# Mutating a nanobody against an Asgard PAS domain protein

Target, a PAS domain-containing protein from the Asgard group (possibly one domain of it): MTKVDTYFAPAKKLDQGDIYLQTIKVLGKRKLIKVLNLLPNIVAIINMERQILFANDSFIKTINMENFEDGLGMRLGDLFACVNSHDTEFGCGTGKDCKYCSLILTFLKSQETGVRQENVGTITVERDGKNVALTFHVIASPLTIDNEIFYIIILTPKNK

Starting nanobody (VHH): QVQLQESGGGLVQAGGSLRLSCAASGSDYIIFAQGWYRQAPGKEREFVAGIGSSGKIYYADSVKGRFTISRDNDTVYLQMNSLKPEDTAVYYCAALVRDRDTGRPTGAYWGQGTQVTVSS

Here is the predicted structure of the unmutated complex.
């Protein structure tokens, strides 16, 4: 395990073998996955390292991801092309301004408290060479699957 | 639905070799990752080897250099060489599945397992 300094959240990521194990646990809950794929909200399930193990249909459509596997093990800001994900080589959560990000703050508070947390926040993402502000109602909540703690992240757009 | 069927397990002496196969069947699915896992008595199931849709291969440290994963269509193989008694376990195939049209993940599936026993 390599110790790495960042400007905010830890850089540590699990390797792909551990990601596959976690993804099998999450996707093995097929009834849950079926329901989450019906929701109009953007939904992800992430591990303690903030890596994506599941993204629902609405998420995939929102970022124009062709196939889920392209985002497996990435972090939310990396997939949204958050402007702060470029501050370090370690991506989302590790940059200078990530301490102001409502998405990561809501997750970190849920992790600290062990219960559901909510907030409203805006992230700035790069889209076609331009910066675009996206505002979401954010829910983060712990989710235990097969004796392992994950976090469900639900984003509901507030613009328009 | 996806069904996974393992074969190729058995009893072998230490230093020997076995080749496991995992055939996937079903309709309306894309497998985006496949792998082998194992569970010894009294232990948690652990990752052995995996292969993603791009063909990238991953191994657990304990099997690197001895085991080789390969894939031909939806059949995945695990060539196990230089087997040790510590490799004794039930070996499971697993697959991660997405929708063909939307790309969204839809589930994970396990095979029923095949016993590998390595005698000293």
């Amino acid at each position: 395990m390599t110790k790495v300094d960042t400007y905010f959240a830890p850089a540590k990521k699990l390797d792909q073998g551990d990601i596959y194990l976690q993804t099998i646990k999450v996707l093995g809950k097929r009834k849950l996955i079926k329901v989450l794929n019906l929701l109009p909200n953007i939904v992800a399930i992430i591990n303690m390292e903030r890596q994506i193990l599941f993204a629902n249909d609405s998420f995939i459509k929102t970022i124009n991801m062709e196939n889920f596997e392209d985002g497996l093990g990435m972090r939310l800001g990396d997939l949204f092309a958050c402007v702060n994900s470029h501050d370090t080589e370690f991506g989302c959560g590790t940059g200078k301004d990530c301490k102001y990000c409502s998405l990561i703050l809501t997750f970190l508070k849920s992790q600290e408290t062990g219960v559901r947390q909510e907030n409203v926040g805006t992230i700035t993402v790069e889209r076609d060479g331009k910066n675009v502000a996206l505002t979401f109602h954010v829910i983060a909540s712990p989710l235990t699957i097969d004796n392992e703690i994950f976090y469900i992240i639900i984003l509901t757009p507030k613009n328009k | 639905q996806v069904q996974l069927q393992e074969s190729g397990g058995g009893l072998v002496q230490a230093g020997g070799s076995l080749r496991l196969s995992c055939a996937a069947s079903g309709s309306d699915y894309i497998i985006f990752a496949q792998g082998w896992y194992r569970q010894a008595p009294g232990k948690e199931r652990e990752f052995v080897a995996g292969i993603g849709s791009s063909g990238k291969i991953y191994y657990a440290d304990s099997v690197k250099g001895r085991f080789t994963i390969s894939r031909d269509n939806d059949t995945v193989y695990l060539q196990m060489n230089s087997l040790k008694p510590e490799d004794t376990a039930v070996y499971y195939c697993a697959a991660l599945v997405r929708d063909r049209d939307t790309g969204r993940p839809t589930g994970a599936y396990w095979g029923q397992g095949t016993q590998v026993t390595v005698s000293s």

The site was mostly helical. Target Y20, L21, I24, L27, F54 and F68 formed a hydrophobic surface, bordered by polar residues including R30, N37, D57 and E69, and by the M65–N67 loop. Numbering is sequential along each chain, with no antibody scheme.

All structures and binding effects here were computed, not measured. Each round began from the baseline, meaning the best design so far.

## Round 1: F32->D

F32->D in CDR1 sent computed binding sharply down. The phenylalanine had rested against target L27, F68 and E69. Aspartate gave up that packing and put a negative charge beside E69, probably adding repulsion to the loss of hydrophobic contact. The starting design remained the baseline.

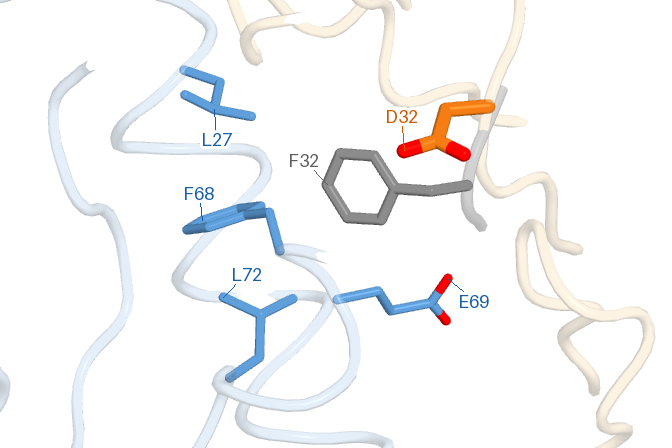
F32->D with target L27, F68 and E69, showing the old side chain in gray, the new in orange and target residues in blue. Dashes in these pictures mark polar contacts in a single prediction; a bond that most other predictions lack is treated as absent in the text.

## Round 2: L96->K and R98->K

Together, L96->K and R98->K in CDR3 were predicted to impair binding. L96 had touched target T23 and I24; its replacement hydrogen-bonded to T23 and formed a salt bridge with target E69. However, K98 lost arginine's links to target N67 and E69, and binder G103 lost its backbone hydrogen bond with target F68. The new polar contacts apparently did not compensate, and the pair was dropped.

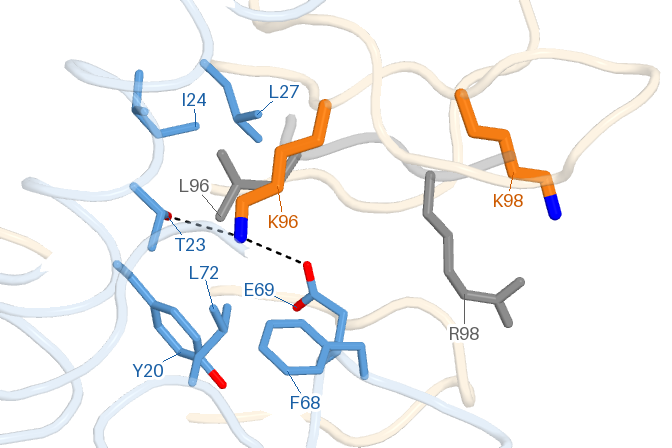
L96->K and R98->K with target T23, I24, L27 and E69.

## Round 3: R98->P and A108->P

The modelled interface deteriorated badly with R98->P and A108->P in CDR3. P98 made no lasting contact. A108 had formed backbone hydrogen bonds to target L27 and R30, whereas P108 merely leaned on L27, and the pose shifted. Proline restricts the backbone and lacks an amide hydrogen, so either mutation could have distorted the loop. Neither was kept.

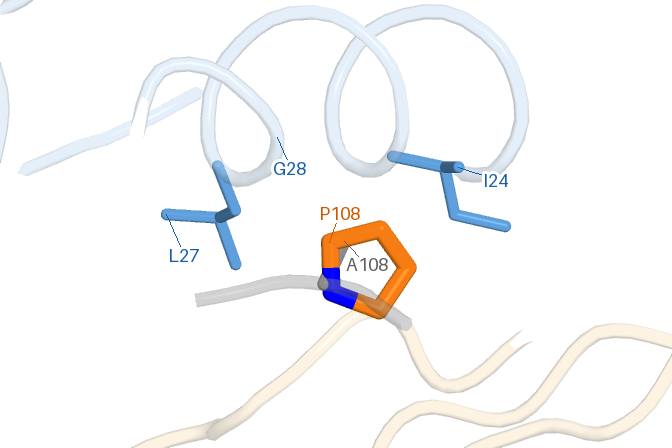
A108->P with target I24, L27 and G28.

## Round 4: G107->I

G107->I in CDR3 was expected to reduce affinity greatly and was discarded. Both residues only grazed target L27 and R30, so their own contacts did not explain this. The nanobody shifted, and its F32 left target L27 and F68. Perhaps the loop could not accommodate a bulky, beta-branched residue here.

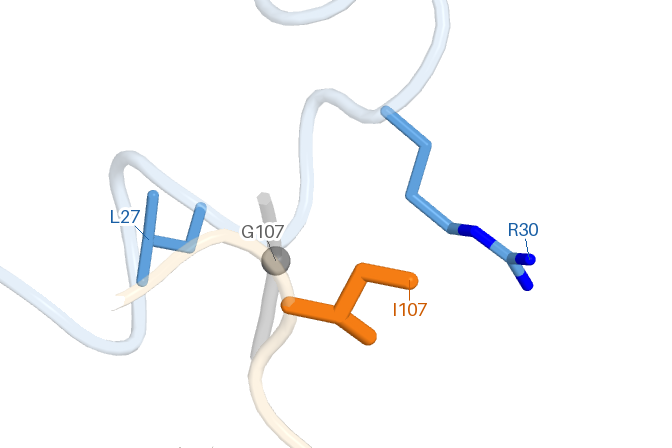
G107->I with target L27 and R30.

## Round 5: A108->P

With A108->P alone, computed binding went far down. Proline touched target I24 and G28 but lost alanine's backbone hydrogen bonds to L27 and R30. This mutation was therefore damaging even without R98->P, probably because it disrupted the close fit of CDR3 against the target helix. Alanine stayed.

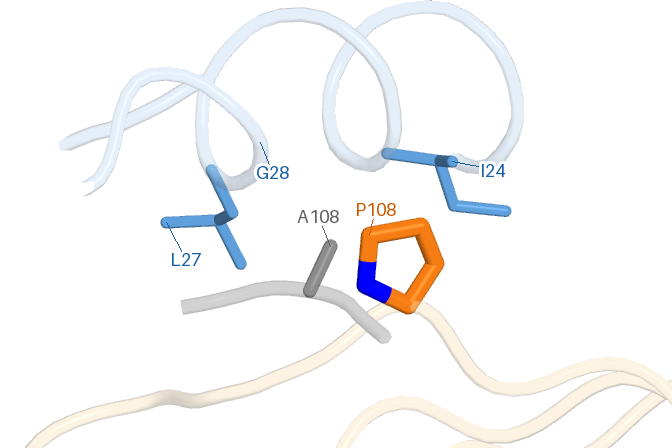
A108->P beside target I24, L27 and G28.

## Round 6: L96->Q and T102->H

L96->Q and T102->H in CDR3 left predicted binding about the same and were not adopted. Glutamine kept leucine's contact with target I24 and exchanged T23 for L27, suggesting that its methylene groups could substitute for leucine's surface. Histidine, like threonine, only brushed target D57.

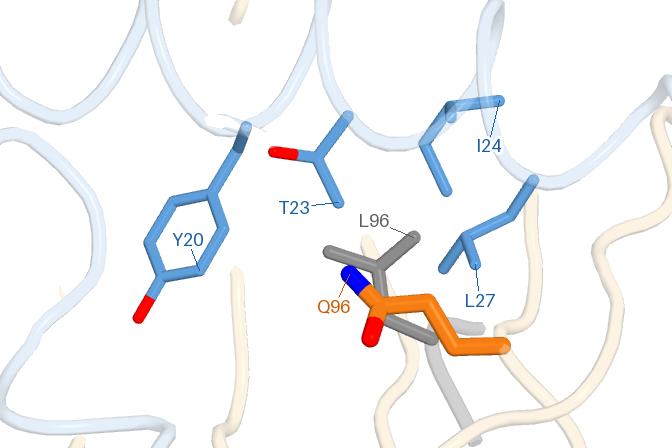
L96->Q with target Y20, T23, I24 and L27.

## Round 7: Y58->L and A108->T

Combining Y58->L in CDR2 with A108->T was predicted to impair binding severely. The tyrosine had lain against target Q16 and Y20, and the alanine against I24 and L27. The mutant could not be placed reliably on the target, leaving its contacts and each mutation's share of the loss unknown. Both were dropped.

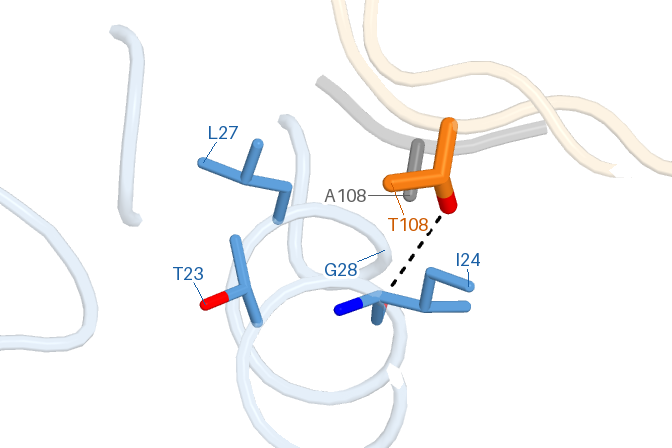
A108->T with target T23, I24, L27 and G28.

## Round 8: L96->V and P105->Y

Computed binding fell steeply with L96->V and P105->Y in CDR3, and the baseline held. P105 had nestled among target L27, F54, A55 and F68, with its backbone hydrogen-bonded to N37. Tyrosine may have been too large for that space, but no dependable pose emerged, and valine could also have contributed.

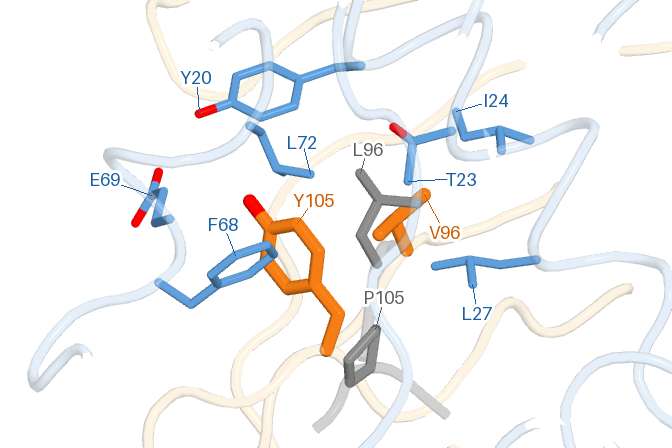
P105->Y and L96->V with target T23, I24, L27 and F68.

## Round 9: G107->D

G107->D made little difference to expected affinity and was not kept. Aspartate turned a glancing contact with target R30 into a salt bridge. Meanwhile, binder F32 lost target L27 and F68, and binder Y37 lost I24, possibly cancelling the gain. Compared with round 4, this suggested that the position could do without glycine, depending on the replacement.

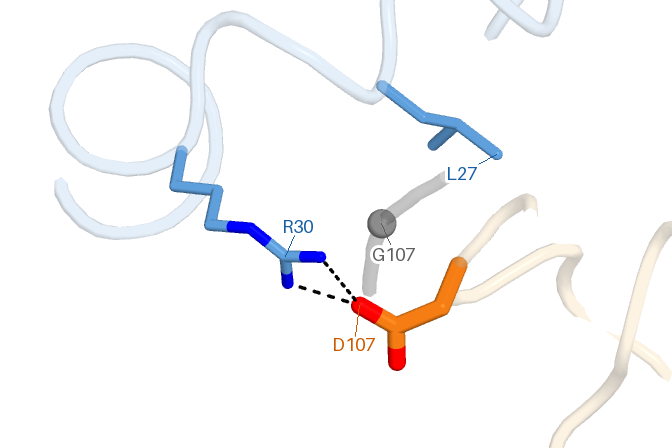
G107->D with target L27 and R30.

## Round 10: T102->R and A108->L

With T102->R and A108->L, the modelled interface deteriorated. Arginine formed a salt bridge with target D57 but also approached the target's positively charged K61. Leucine lost alanine's backbone hydrogen bonds and only skimmed target L21 and I24 in a shifted pose. Crowding at binder position 108 was plausible, though not isolated. Neither mutation was retained.

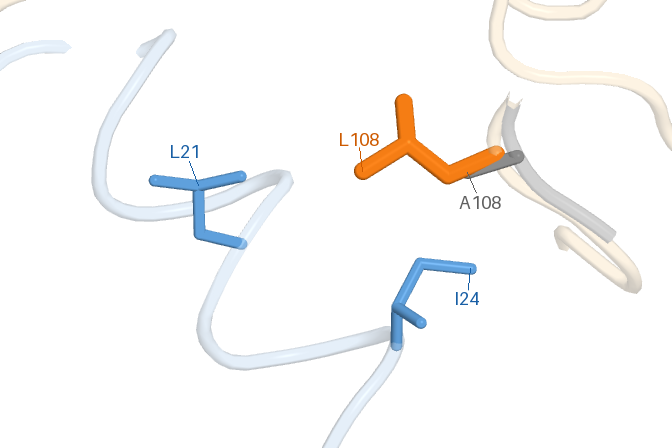
A108->L with target L21 and I24, the old binder overlaid on the new pose.

## Round 11: Y109->G

Y109->G in CDR3 was expected to reduce affinity. Tyrosine had lain against target R30, and glycine offered nothing in its place. The salt bridge from binder R98 to target E69 also disappeared. Removing the ring probably cost packing and may have loosened the loop, so tyrosine stayed.

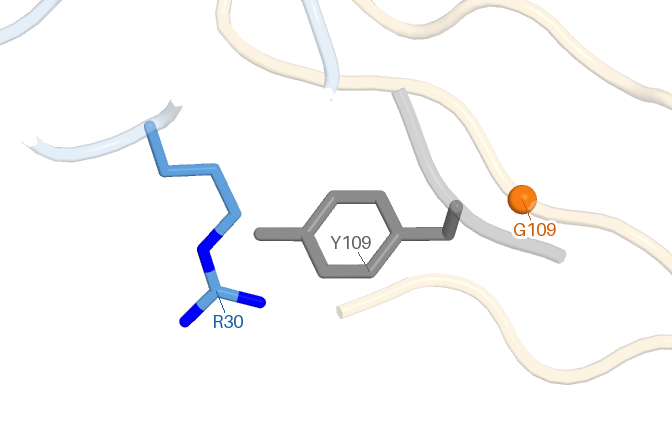
Y109->G with target R30.

## Round 12: G103->N

Computed binding went up with G103->N in CDR3. Glycine had made a backbone hydrogen bond with target F68. Asparagine instead hydrogen-bonded to the backbone of target M65 and E66 and touched N67, so its amide seemed well suited to that loop. Binder F47 and L96 also gained contact with target Y20, while binder R98 lost contacts with N67 and E69. This became the baseline.

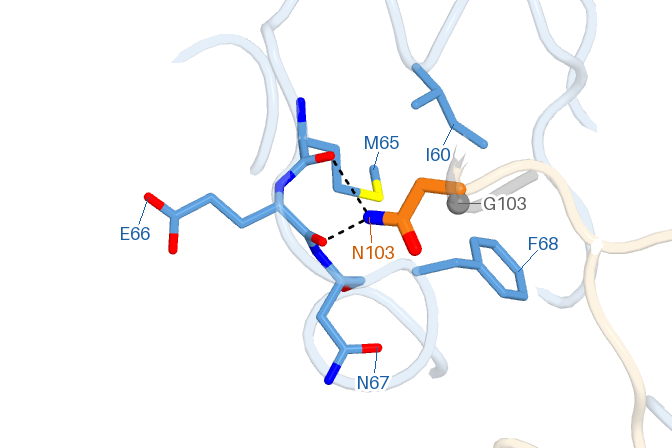
G103->N with target M65, E66, N67 and F68.

## Round 13: Y58->D

Y58->D was predicted to impair binding heavily and was discarded. The ring's contacts with target Q16 and Y20 vanished, and aspartate scarcely reached G17 and L21. The pose moved, separating binder F47 from target Y20 and breaking the hydrogen bond from binder N103 to target M65. A short, charged side chain was probably a poor partner for this aromatic patch.

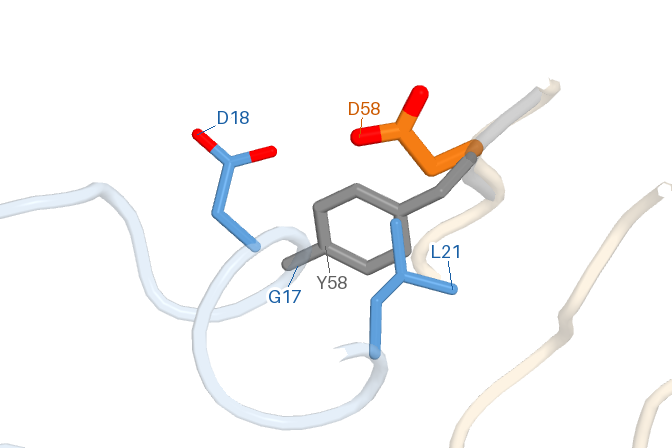
Y58->D with target G17, D18 and L21, the old binder overlaid on the new pose.

## Round 14: R104->A and T106->S

The modelled interface improved with R104->A and T106->S in CDR3. Arginine had touched target N37 and D57, whereas alanine retained only D57. Serine, like threonine, made only faint contact around target R30 and I33. Binder L96 gained target L27, although binder N103 lost N67. Smaller side chains may have let the loop settle, but neither mutation could be credited alone. Both joined the baseline.

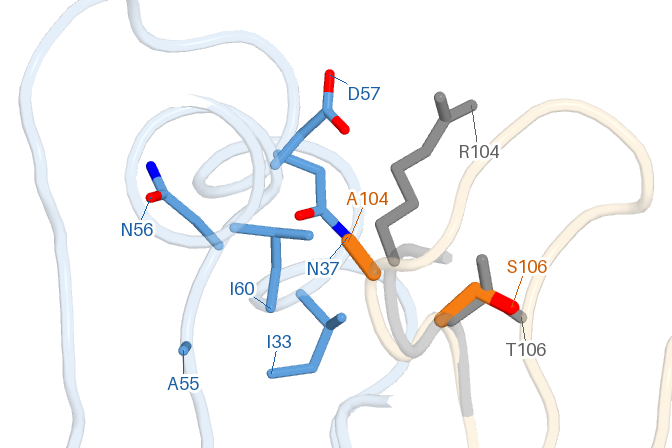
R104->A and T106->S with target I33, N37 and D57.

## Round 15: A104->N

A104->N brought computed binding down. Asparagine kept the contact with target D57 and added a hydrogen bond to N37, but binder L96 lost target L27. The extra bond may not have repaid the lost packing and the cost of stripping water from an amide. Alanine was retained.

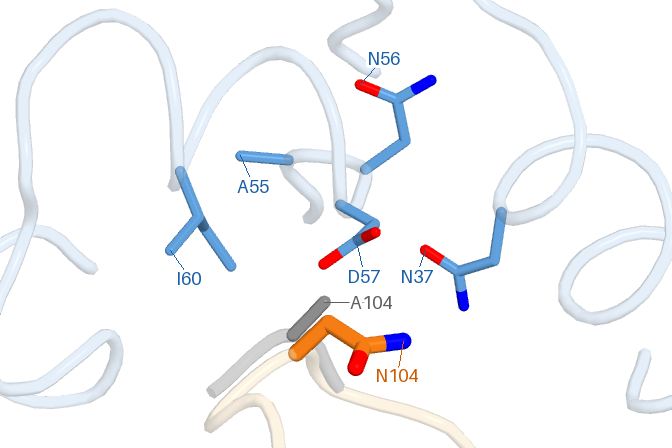
A104->N with target N37, N56 and D57.

## Round 16: G52->L

G52->L in CDR2 was expected to reduce affinity and was not kept. Glycine had been at the fringe of target Y20 and E69, and leucine only brushed Y20. Binder R98 even regained contacts with target N67 and E69, so the contacts did not explain the decline.

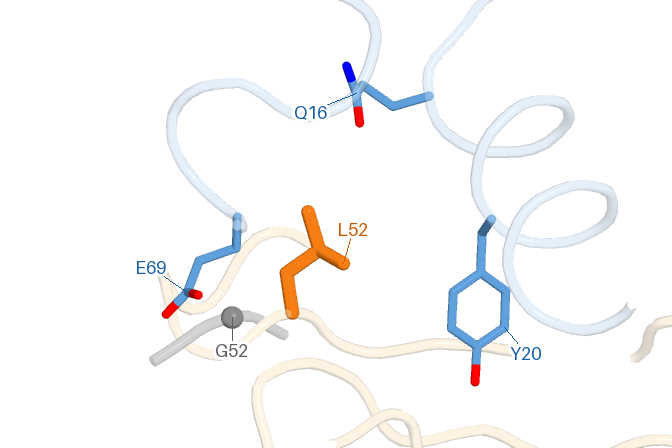
G52->L with target Q16, Y20 and E69.

## The final design: G103->N, R104->A and T106->S

The best design came from round 14. It had a confidently modelled interface and was predicted to bind better than the start.

Final sequence: QVQLQESGGGLVQAGGSLRLSCAASGSDYIIFAQGWYRQAPGKEREFVAGIGSSGKIYYADSVKGRFTISRDNDTVYLQMNSLKPEDTAVYYCAALVRDRDTNAPSGAYWGQGTQVTVSS

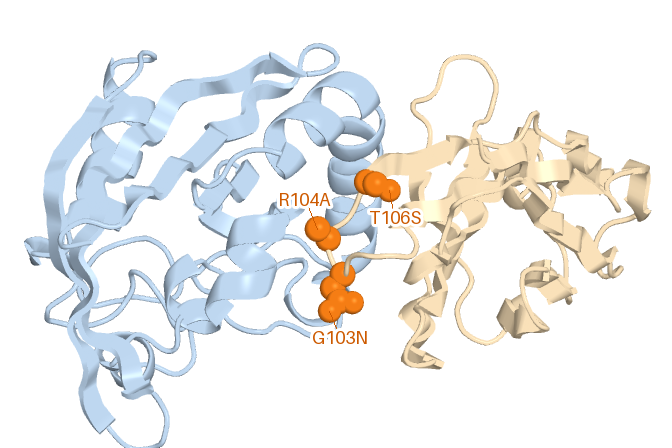
The final complex, with the target pale blue, the binder pale orange and the G103->N, R104->A and T106->S side chains as orange spheres.

## What this target wants from a binder

The predictions favored broad hydrophobic coverage. Framework Y37, F47 and W110, together with the binder's Y58, A94 and L96, covered the target helix around Y20 and I24, while binder F32 and P105 met target F68. Aromatic residues at binder positions 32, 58 and 109 beat the small replacements tested singly, and position 96 tolerated glutamine in one pair.

Within CDR3, the models preferred asparagine at 103 to reach the target loop's backbone, the small alanine and serine pair at 104 and 106, and alanine at 108 with its backbone hydrogen bonds intact.

They disfavored aspartate at binder positions 32 and 58, isoleucine at 107, leucine at 52, and every design that replaced P105 or A108. An added salt bridge or hydrogen bond was not enough to raise predicted affinity when hydrophobic packing was lost along with it.